Designing a nanobody against a bacterial cupin domain-containing protein

The target was a bacterial cupin domain-containing protein: MNVTILPIPTSSRELLANANGWRETVVPPGTSIAKHYHDFQAFYYTFGIPKMKTDEGEVTLPEAAMVVVPSGVVHGWIGPDCQLGSAVGHFHEGHGYHYVEENENSAVLNN

The starting nanobody was: EVQLVESGGGLVQAGGSLRLSCVASGITFKKNANAWYRQPPGNERDWVATINRTKTKYADSVKGRFTVSRDNAKNTLYLQMNSLEPEDTATYYCWDLKSQIWGQGTLVTVSS

Modelled complex:
């Protein structure tokens, strides 16, 4: 797997929330984000997201992480079982998603 | 334009019931996941319930008392709240996974 996962302090979320261009995708308990890929390298900051979907299975994430996904690499997100807020944050625009799955428990995001 | 509009909040005595509604426009709830959140006064927004096409899920604090449902023909999400307690006092928000949009909220006040 050529995804990079780096633990970060949970306090990073508050700092990032004020950054210009910061966007968060909320992923509540009982939901997930469908597998997709981008035509660019994506940088994510994940908070409270227990697992990332990949073509090789599910990858457990730290409580807070920076996740770097190379162009063309399939990934998705699985929401937590806990009540606390969970989100995937990023600075890239919400376009260029190429979805590769559809299932009853995963969302395809609007761009 | 995408909008979620909550209604049905108000003042109710402990032990009472309320039904909240959330009407969506510009998007369709069908084949999507939706959630209710609440924000007690002076506190963070907490998850309450999720509904998708096949399942519902509830926070432990509301399980057995609250029921989430939706009517896809009316594009409306519901939260039936029974056996209300003062700790349920909060602004309740409707949320849509696909569009990542929140409603403006509806206030529920539960008096003892």
């Amino acid at each position: 797997m050529n995804v990079t996962i780096l633990p970060i302090p949970t306090s990073s979320r508050e700092l990032l929330a004020n950054a210009n261009g910061w966007r968060e995708t909320v992923v509540p308990p009982g939901t997930s984000i469908a597998k997709h890929y981008h035509d660019f390298q994506a940088f994510y900051y994940t908070f409270g997201i227990p697992k990332m979907k990949t073509d090789e299975g599910e990858v457990t994430l730290p409580e807070a992480a920076m996740v770097v996904v190379p162009s063309g690499v399939v990934h998705g997100w699985i929401g937590p079982d806990c009540q606390l807020g969970s989100a995937v944050g990023h600075f890239h625009e919400g376009h260029g998603y190429h979805y590769v799955e559809e299932n009853e428990n995963s969302a395809v995001l609007n761009n | 334009e995408v909008q979620l509009v909550e209604s049905g909040g108000g003042l109710v005595q402990a032990g009472g019931s309320l039904r909240l509604s959330c009407v969506a426009s510009g998007i369709t709830f069908k084949k999507n996941a939706n959630a209710w959140y609440r924000q007690p006064p002076g506190n963070e927004r907490d998850w309450v319930a999720t509904i998708n096409r096949t399942k519902t899920k509830y926070a432990d604090s509301v399980k057995g008392r609250f029921t989430v449902s939706r009517d896809n023909a009316k594009n409306t999400l519901y939260l039936q709240m029974n056996s209300l307690e003062p700790e349920d006092t909060a602004t309740y928000y409707c949320w849509d996974l696909k569009s990542q949009i929140w409603g403006q909220g509806t206030l529920v006040t539960v008096s003892s």

All structures here were computed, and each effect came from comparing predicted interfaces rather than from measurement.

1. Once F29L and R53G were introduced, the nanobody was predicted to bind more tightly, and became the parent. Binder position 29, in CDR1, had no lasting contact either way. In CDR2, losing Arg53 removed a salt bridge to target Glu104, but neighbouring Asn52 gained hydrogen bonds to the target backbone at Gly30 and Asn105, and binder Ala35 settled against target Pro28. Glycine's flexibility may have helped the loop fit, though neither mutation was tested alone.

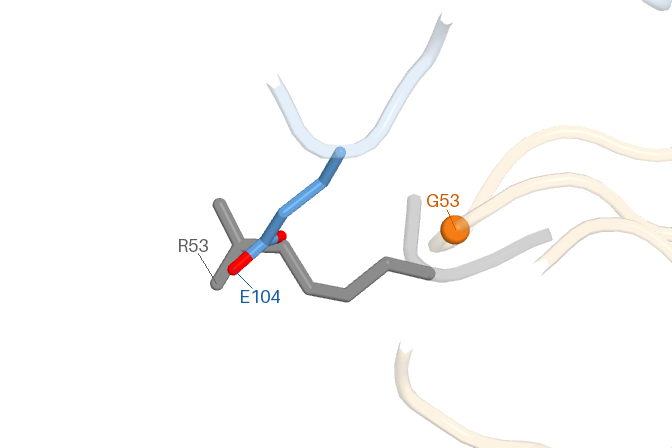
R53G beside target Glu104, with the old side chain gray, the new one orange and target residues blue. In every panel, a dashed line is a polar contact in that particular model; only those that persist from model to model count as bonds in the text.

2. When I27Y and T54D were applied, predicted binding stayed about flat, and the parent was kept. Neither site, in CDR1 and CDR2 respectively, engaged the target before or after, probably explaining why added bulk and charge mattered little.

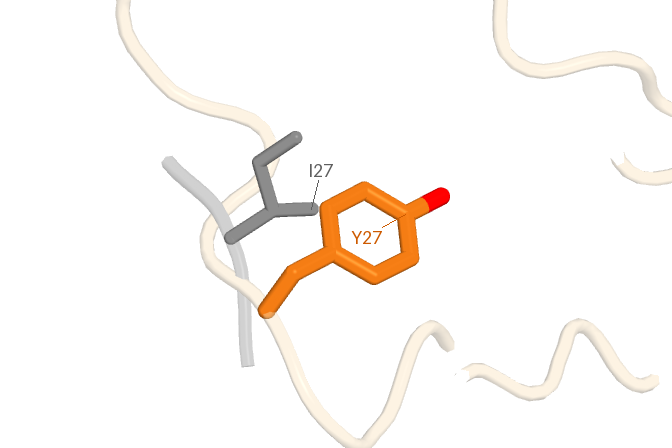
I27Y, with no target residue near enough to draw.

3. T50I with L97M, compared with the parent, was predicted to reduce affinity sharply and was dropped. Binder Thr50 had hydrogen-bonded to the backbone of target Pro29, while Leu97 in CDR3 lay against target Thr31, Ile33 and Ala107. Isoleucine lacks threonine's hydroxyl, and methionine is longer and more flexible than leucine. Either could have hurt, but the variant could not be placed reliably.

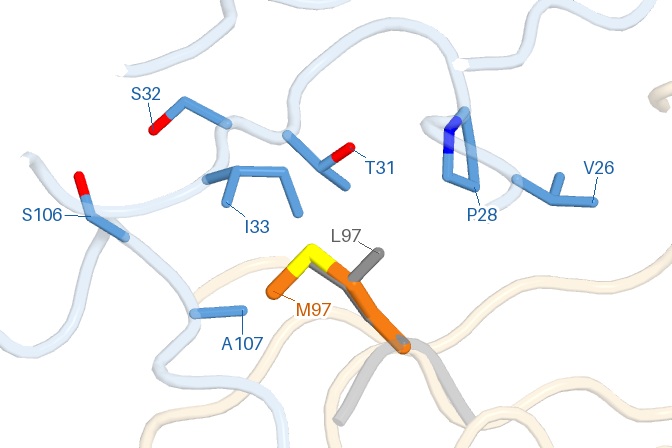
L97M overlaid on the parent's pose, near target Thr31, Ile33 and Ala107.

4. With K30R and T54D introduced, the modelled binder was neither tighter nor weaker, so the parent stood. The CDR1 swap preserved a positive charge, and neither position made a sustained target contact.

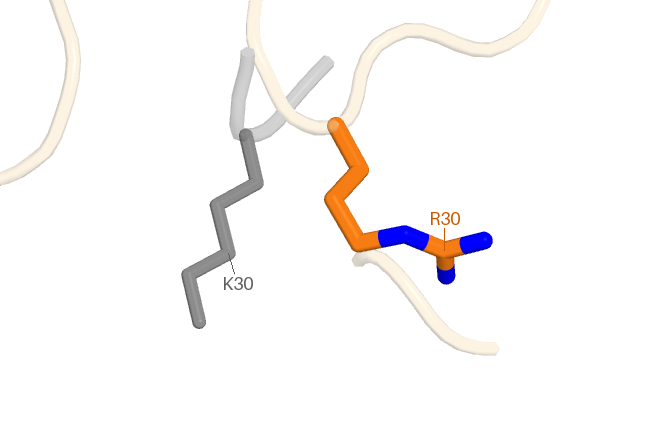
K30R, with no target residue within drawing range.

5. When K57F and Q100N were applied, predicted binding fell steeply, and both were discarded. Binder Lys57 had rested on target Pro29 and paired with the charge of target Asp81, a salt bridge phenylalanine cannot make. Binder Gln100 had hydrogen-bonded to the backbone of target Val26, perhaps beyond the shorter asparagine's reach. No dependable pose emerged to check either idea.

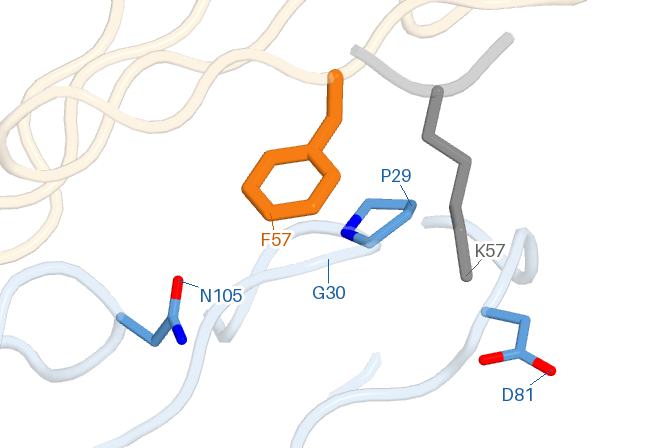
K57F with target Pro29 and Asp81.

6. N52S and K98I were predicted to leave affinity far below the parent's and were not retained. Binder Lys98 had only grazed the target's tail, whereas Asn52 had bonded to the target backbone at Gly30 and Asn105. Serine may be too short to bridge those sites, although the variant's placement was uncertain.

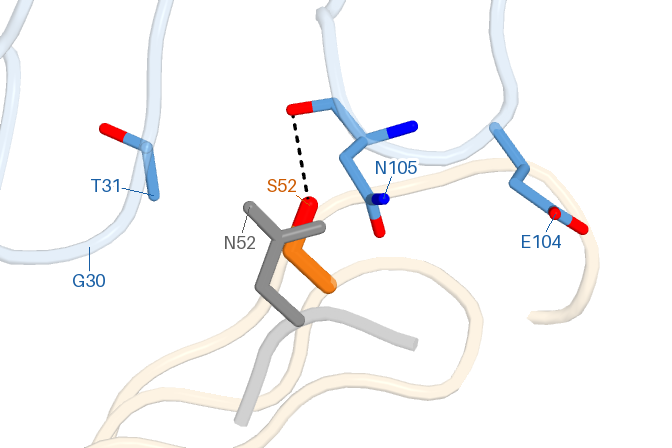
N52S near target Gly30 and Asn105.

7. Once T50F, W95I and L97H went in, the nanobody became a much weaker predicted binder with no trustworthy pose, and the parent remained. The mutations removed the hydroxyl facing target Pro29, stripped away the ring covering target Val26 and Pro28, and made a hydrophobic CDR3 contact more polar. Any of these could have contributed.

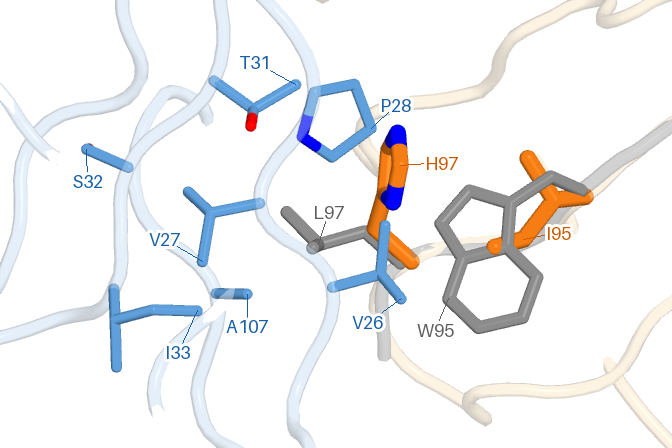
L97H and W95I superimposed on the parent's pose, near target Val26, Pro28 and Ala107.

8. When K30R and W95Y were applied, predicted binding rose greatly, giving a new parent. Binder Tyr95 kept tryptophan's packing against target Val26 and Pro28 and added a hydrogen bond to that valine's backbone. Binder Leu97 gained target Pro28 and Leu109 in place of Ile33, and binder Gln100 switched its bond from target Val26 to Thr25. Since binder Arg30 made no lasting contact and had appeared neutral in round 4, tyrosine's combination of ring and hydroxyl was the likely cause.

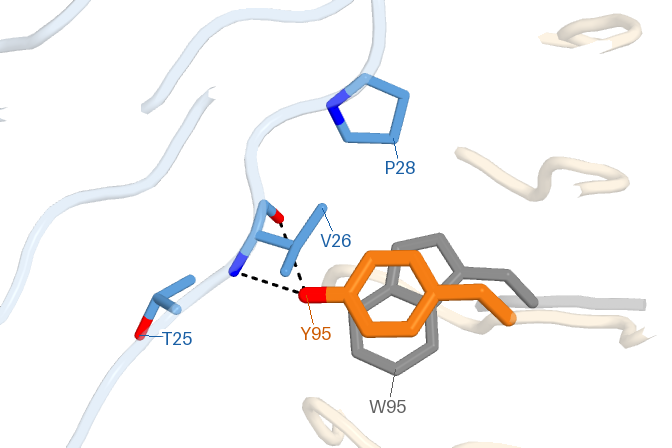
W95Y with target Thr25, Val26 and Pro28.

9. K55R, Y95N and L97V were predicted to cut affinity heavily relative to the parent, and were set aside. Binder position 55 still only brushed target Asn105. Binder Asn95 lost the bond to target Val26 and scarcely reached Pro28, while binder Val97 lost target Thr31 and Leu109. The smaller side chains apparently left this surface poorly covered.

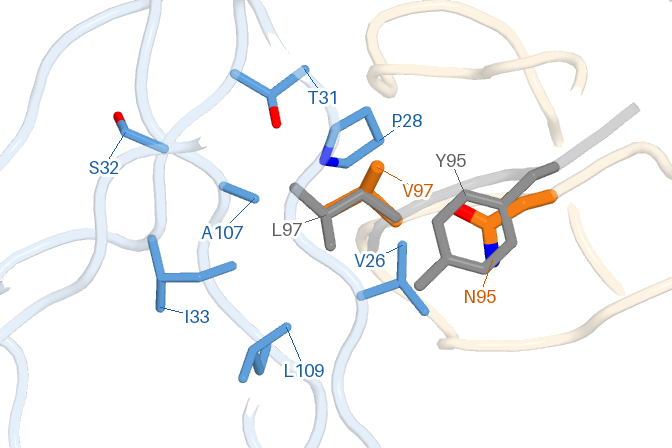
L97V and Y95N near target Val26, Pro28, Thr31 and Leu109.

10. With T28I and Y95W introduced, the modelled binder became far weaker, so the parent stayed. Binder position 28 made no persistent contact. Tryptophan still covered target Val26 and Pro28 but lost the backbone bond, and binder Leu97 lost target Pro28 and Leu109. A restored salt bridge from binder Lys57 to target Asp81 did not compensate, supporting tyrosine's role in round 8.

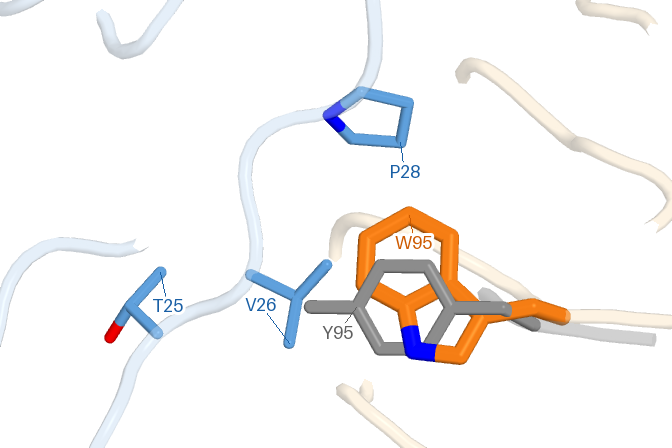
Y95W beside target Thr25, Val26 and Pro28.

11. When A35W and S99Y were applied, computed binding dropped sharply, and the pair was rejected. Binder Trp35 reached target Thr25 and Val27 as well as Pro28, and binder Tyr99 lay against target Asn110 while its backbone bonded to target Arg23. However, the nanobody shifted, and its Thr50 and Asn52 lost their bonds to target Pro29 and Gly30. The bulky tryptophan plausibly forced that move.

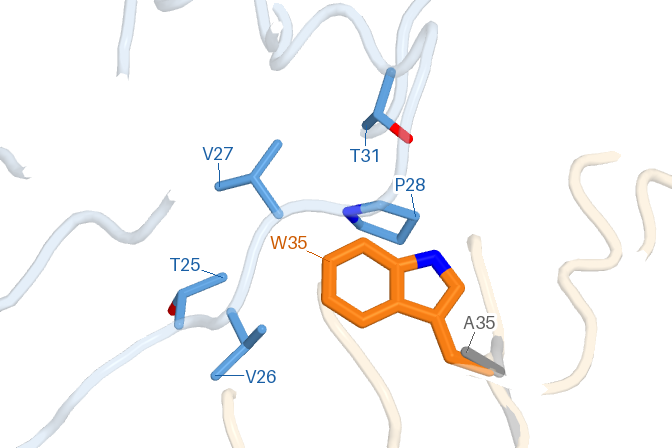
A35W near target Thr25, Val27 and Pro28, with the old binder laid onto the new pose.

12. I27Y, T28I and S99Y, compared with the parent, were predicted to enhance affinity, and all were carried forward. Binder Tyr99 pressed against target Asn110, which serine had only skimmed. The mutated CDR1 residues made no lasting contacts, but binder Lys31 gained a salt bridge to target Glu104, and binder Asn52 met target Thr31. The ring at 99 offered the simplest explanation, though indirect CDR1 effects remained possible.

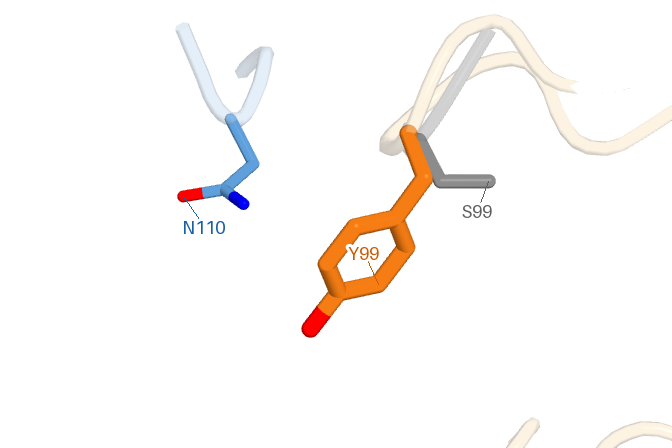
S99Y beside target Asn110.

13. Once T50K and Y95V were introduced, the predicted binder became much weaker and was abandoned. Its pose was unresolved. Valine offered neither ring nor hydroxyl to target Val26, and a long, charged lysine probably fitted poorly where threonine had bonded to target Pro29.

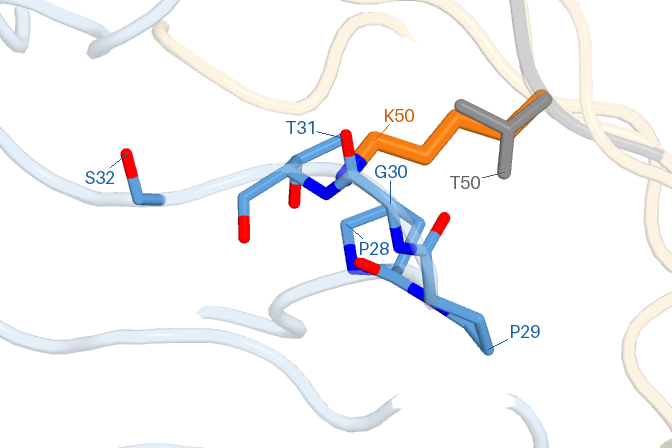
T50K overlaid on the parent's pose, near target Pro29 and Gly30.

14. When N52D and Y95H were applied, predicted binding fell a long way, and the parent was retained. Binder Asp52 lost the backbone bonds to target Gly30 and Asn105, possibly because a carboxylate cannot donate hydrogen bonds as an amide does. Binder His95 still covered target Val26 and Pro28 but lacked tyrosine's bond, again suggesting that a ring alone was not enough.

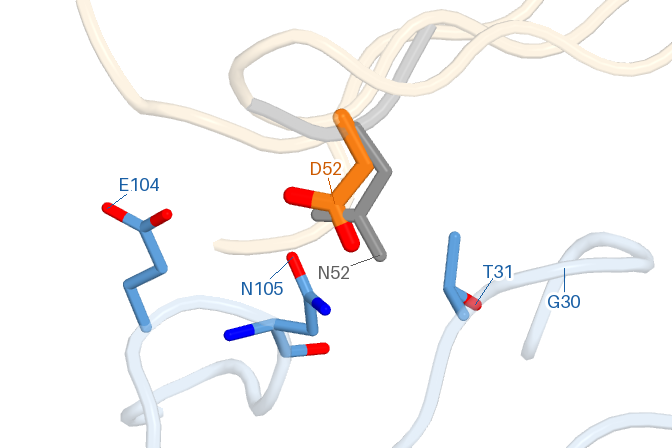
N52D with target Gly30, Thr31 and Asn105.

15. L97M and Q100L, against the parent, were predicted to reduce affinity greatly and were dropped. Binder Met97 picked up target Val27, Thr31 and Ile33 but lost Leu109. Binder Leu100 stayed against target Thr25, yet gave up hydrogen bonds to it, Asn111 and the Asn110 backbone. Extra packing apparently could not replace that polar network.

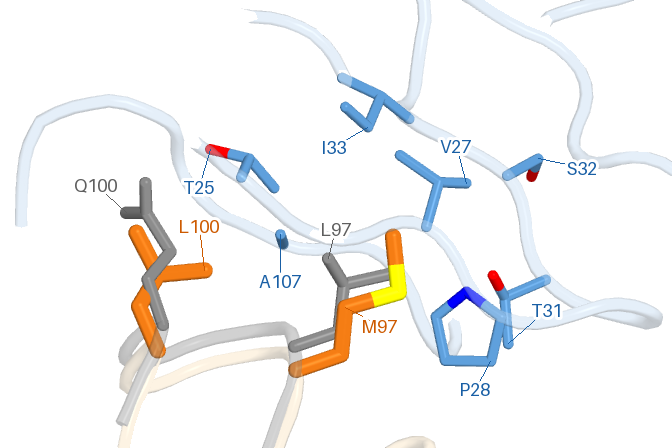
L97M and Q100L near target Thr25, Val27, Thr31 and Ile33.

16. With K31I, T50L and Y95V in place, the modelled binder was far weaker, had no reliable pose and was discarded. Each mutation traded a polar group for hydrocarbon, presumably forfeiting the salt bridge to target Glu104 and the bonds to the target backbone at Pro29 and Val26.

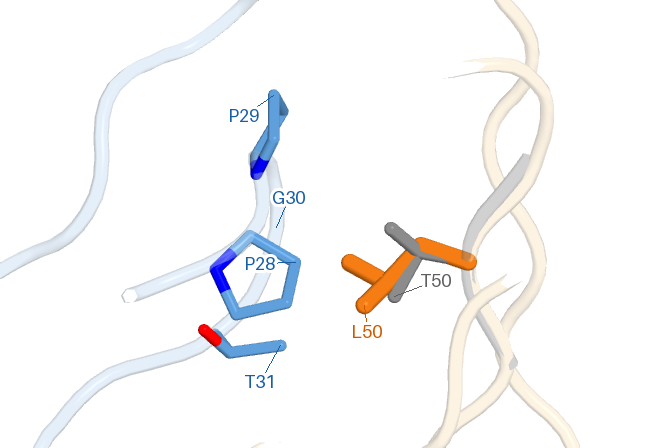
T50L superimposed on the parent's pose, near target Pro29 and Gly30.

17. When K31R and L97A were applied, predicted binding declined steeply, leaving the parent unchanged. Binder Arg31 lost the salt bridge to target Glu104 despite keeping its charge. Binder Ala97 kept target Ala107 and gained a backbone bond to Val108, but no longer reached the target's Pro28 or Leu109. Both the lost ion pair and the thinner hydrophobic cover may have mattered.

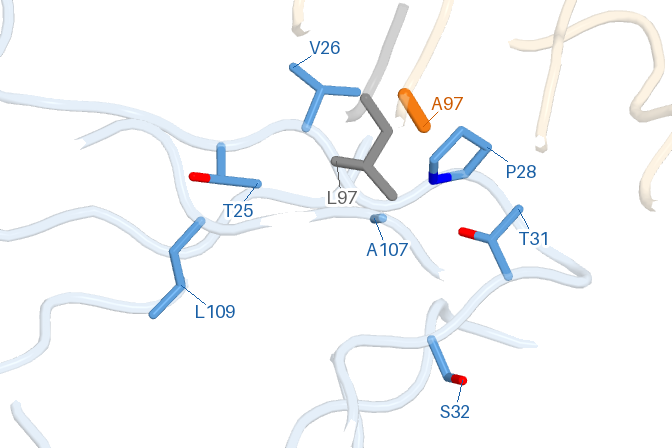
L97A with target Pro28, Ala107 and Leu109.

18. L97F and Q100N were predicted to lower affinity severely from the parent's level and were not kept. Phenylalanine may have crowded the space by target Pro28 and Ala107, and asparagine may have fallen short of target Thr25 and the tail. Without a credible pose, both remained guesses.

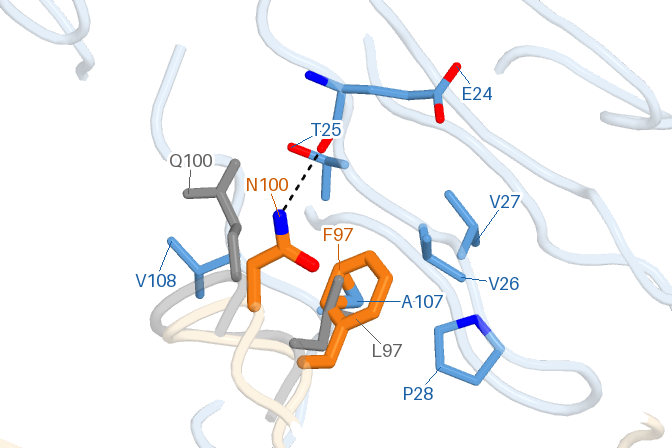
L97F and Q100N near target Thr25, Pro28 and Ala107.

The best design came from round 12, carried I27Y, T28I, F29L, K30R, R53G, W95Y and S99Y, and was predicted to bind far better than the start: EVQLVESGGGLVQAGGSLRLSCVASGYILRKNANAWYRQPPGNERDWVATINGTKTKYADSVKGRFTVSRDNAKNTLYLQMNSLEPEDTATYYCYDLKYQIWGQGTLVTVSS

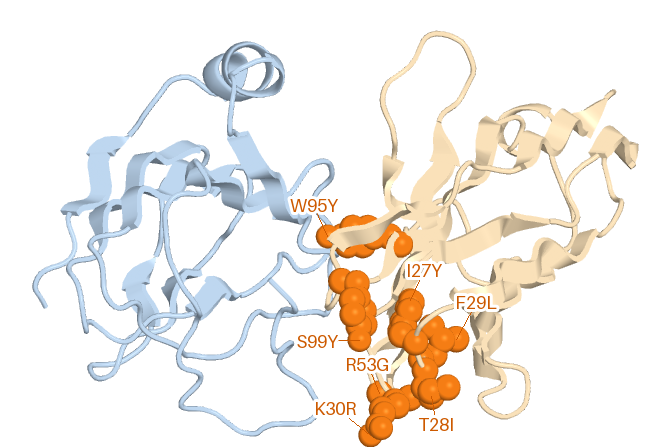
The final complex, with the target pale blue, the binder pale orange and side chains that differ from the start as orange spheres.

The predictions favored a binder that covered target Val26, Pro28 and Pro29 while hydrogen-bonding to the nearby backbone. In the binder's CDR3, that meant tyrosine's ring and hydroxyl at 95, a medium-sized hydrophobic leucine at 97, and glutamine's long amide at 100, reaching target Thr25 and the tail. In CDR2, they favored small, polar Thr50, the amide of Asn52, and Lys57 beside target Asp81. Binder Lys31 and Tyr99 added contacts to target Glu104 and Asn110, while framework aromatics Tyr37, Trp47 and Trp102 supplied packing but were never varied.

The predictions disfavored variants that put bulk at binder position 35, shrank or reshaped Leu97, or replaced the side chains bonding to the target backbone, even with close chemical relatives. Because mutations always came in groups, these preferences were inferences, with tyrosine at 95 the best supported.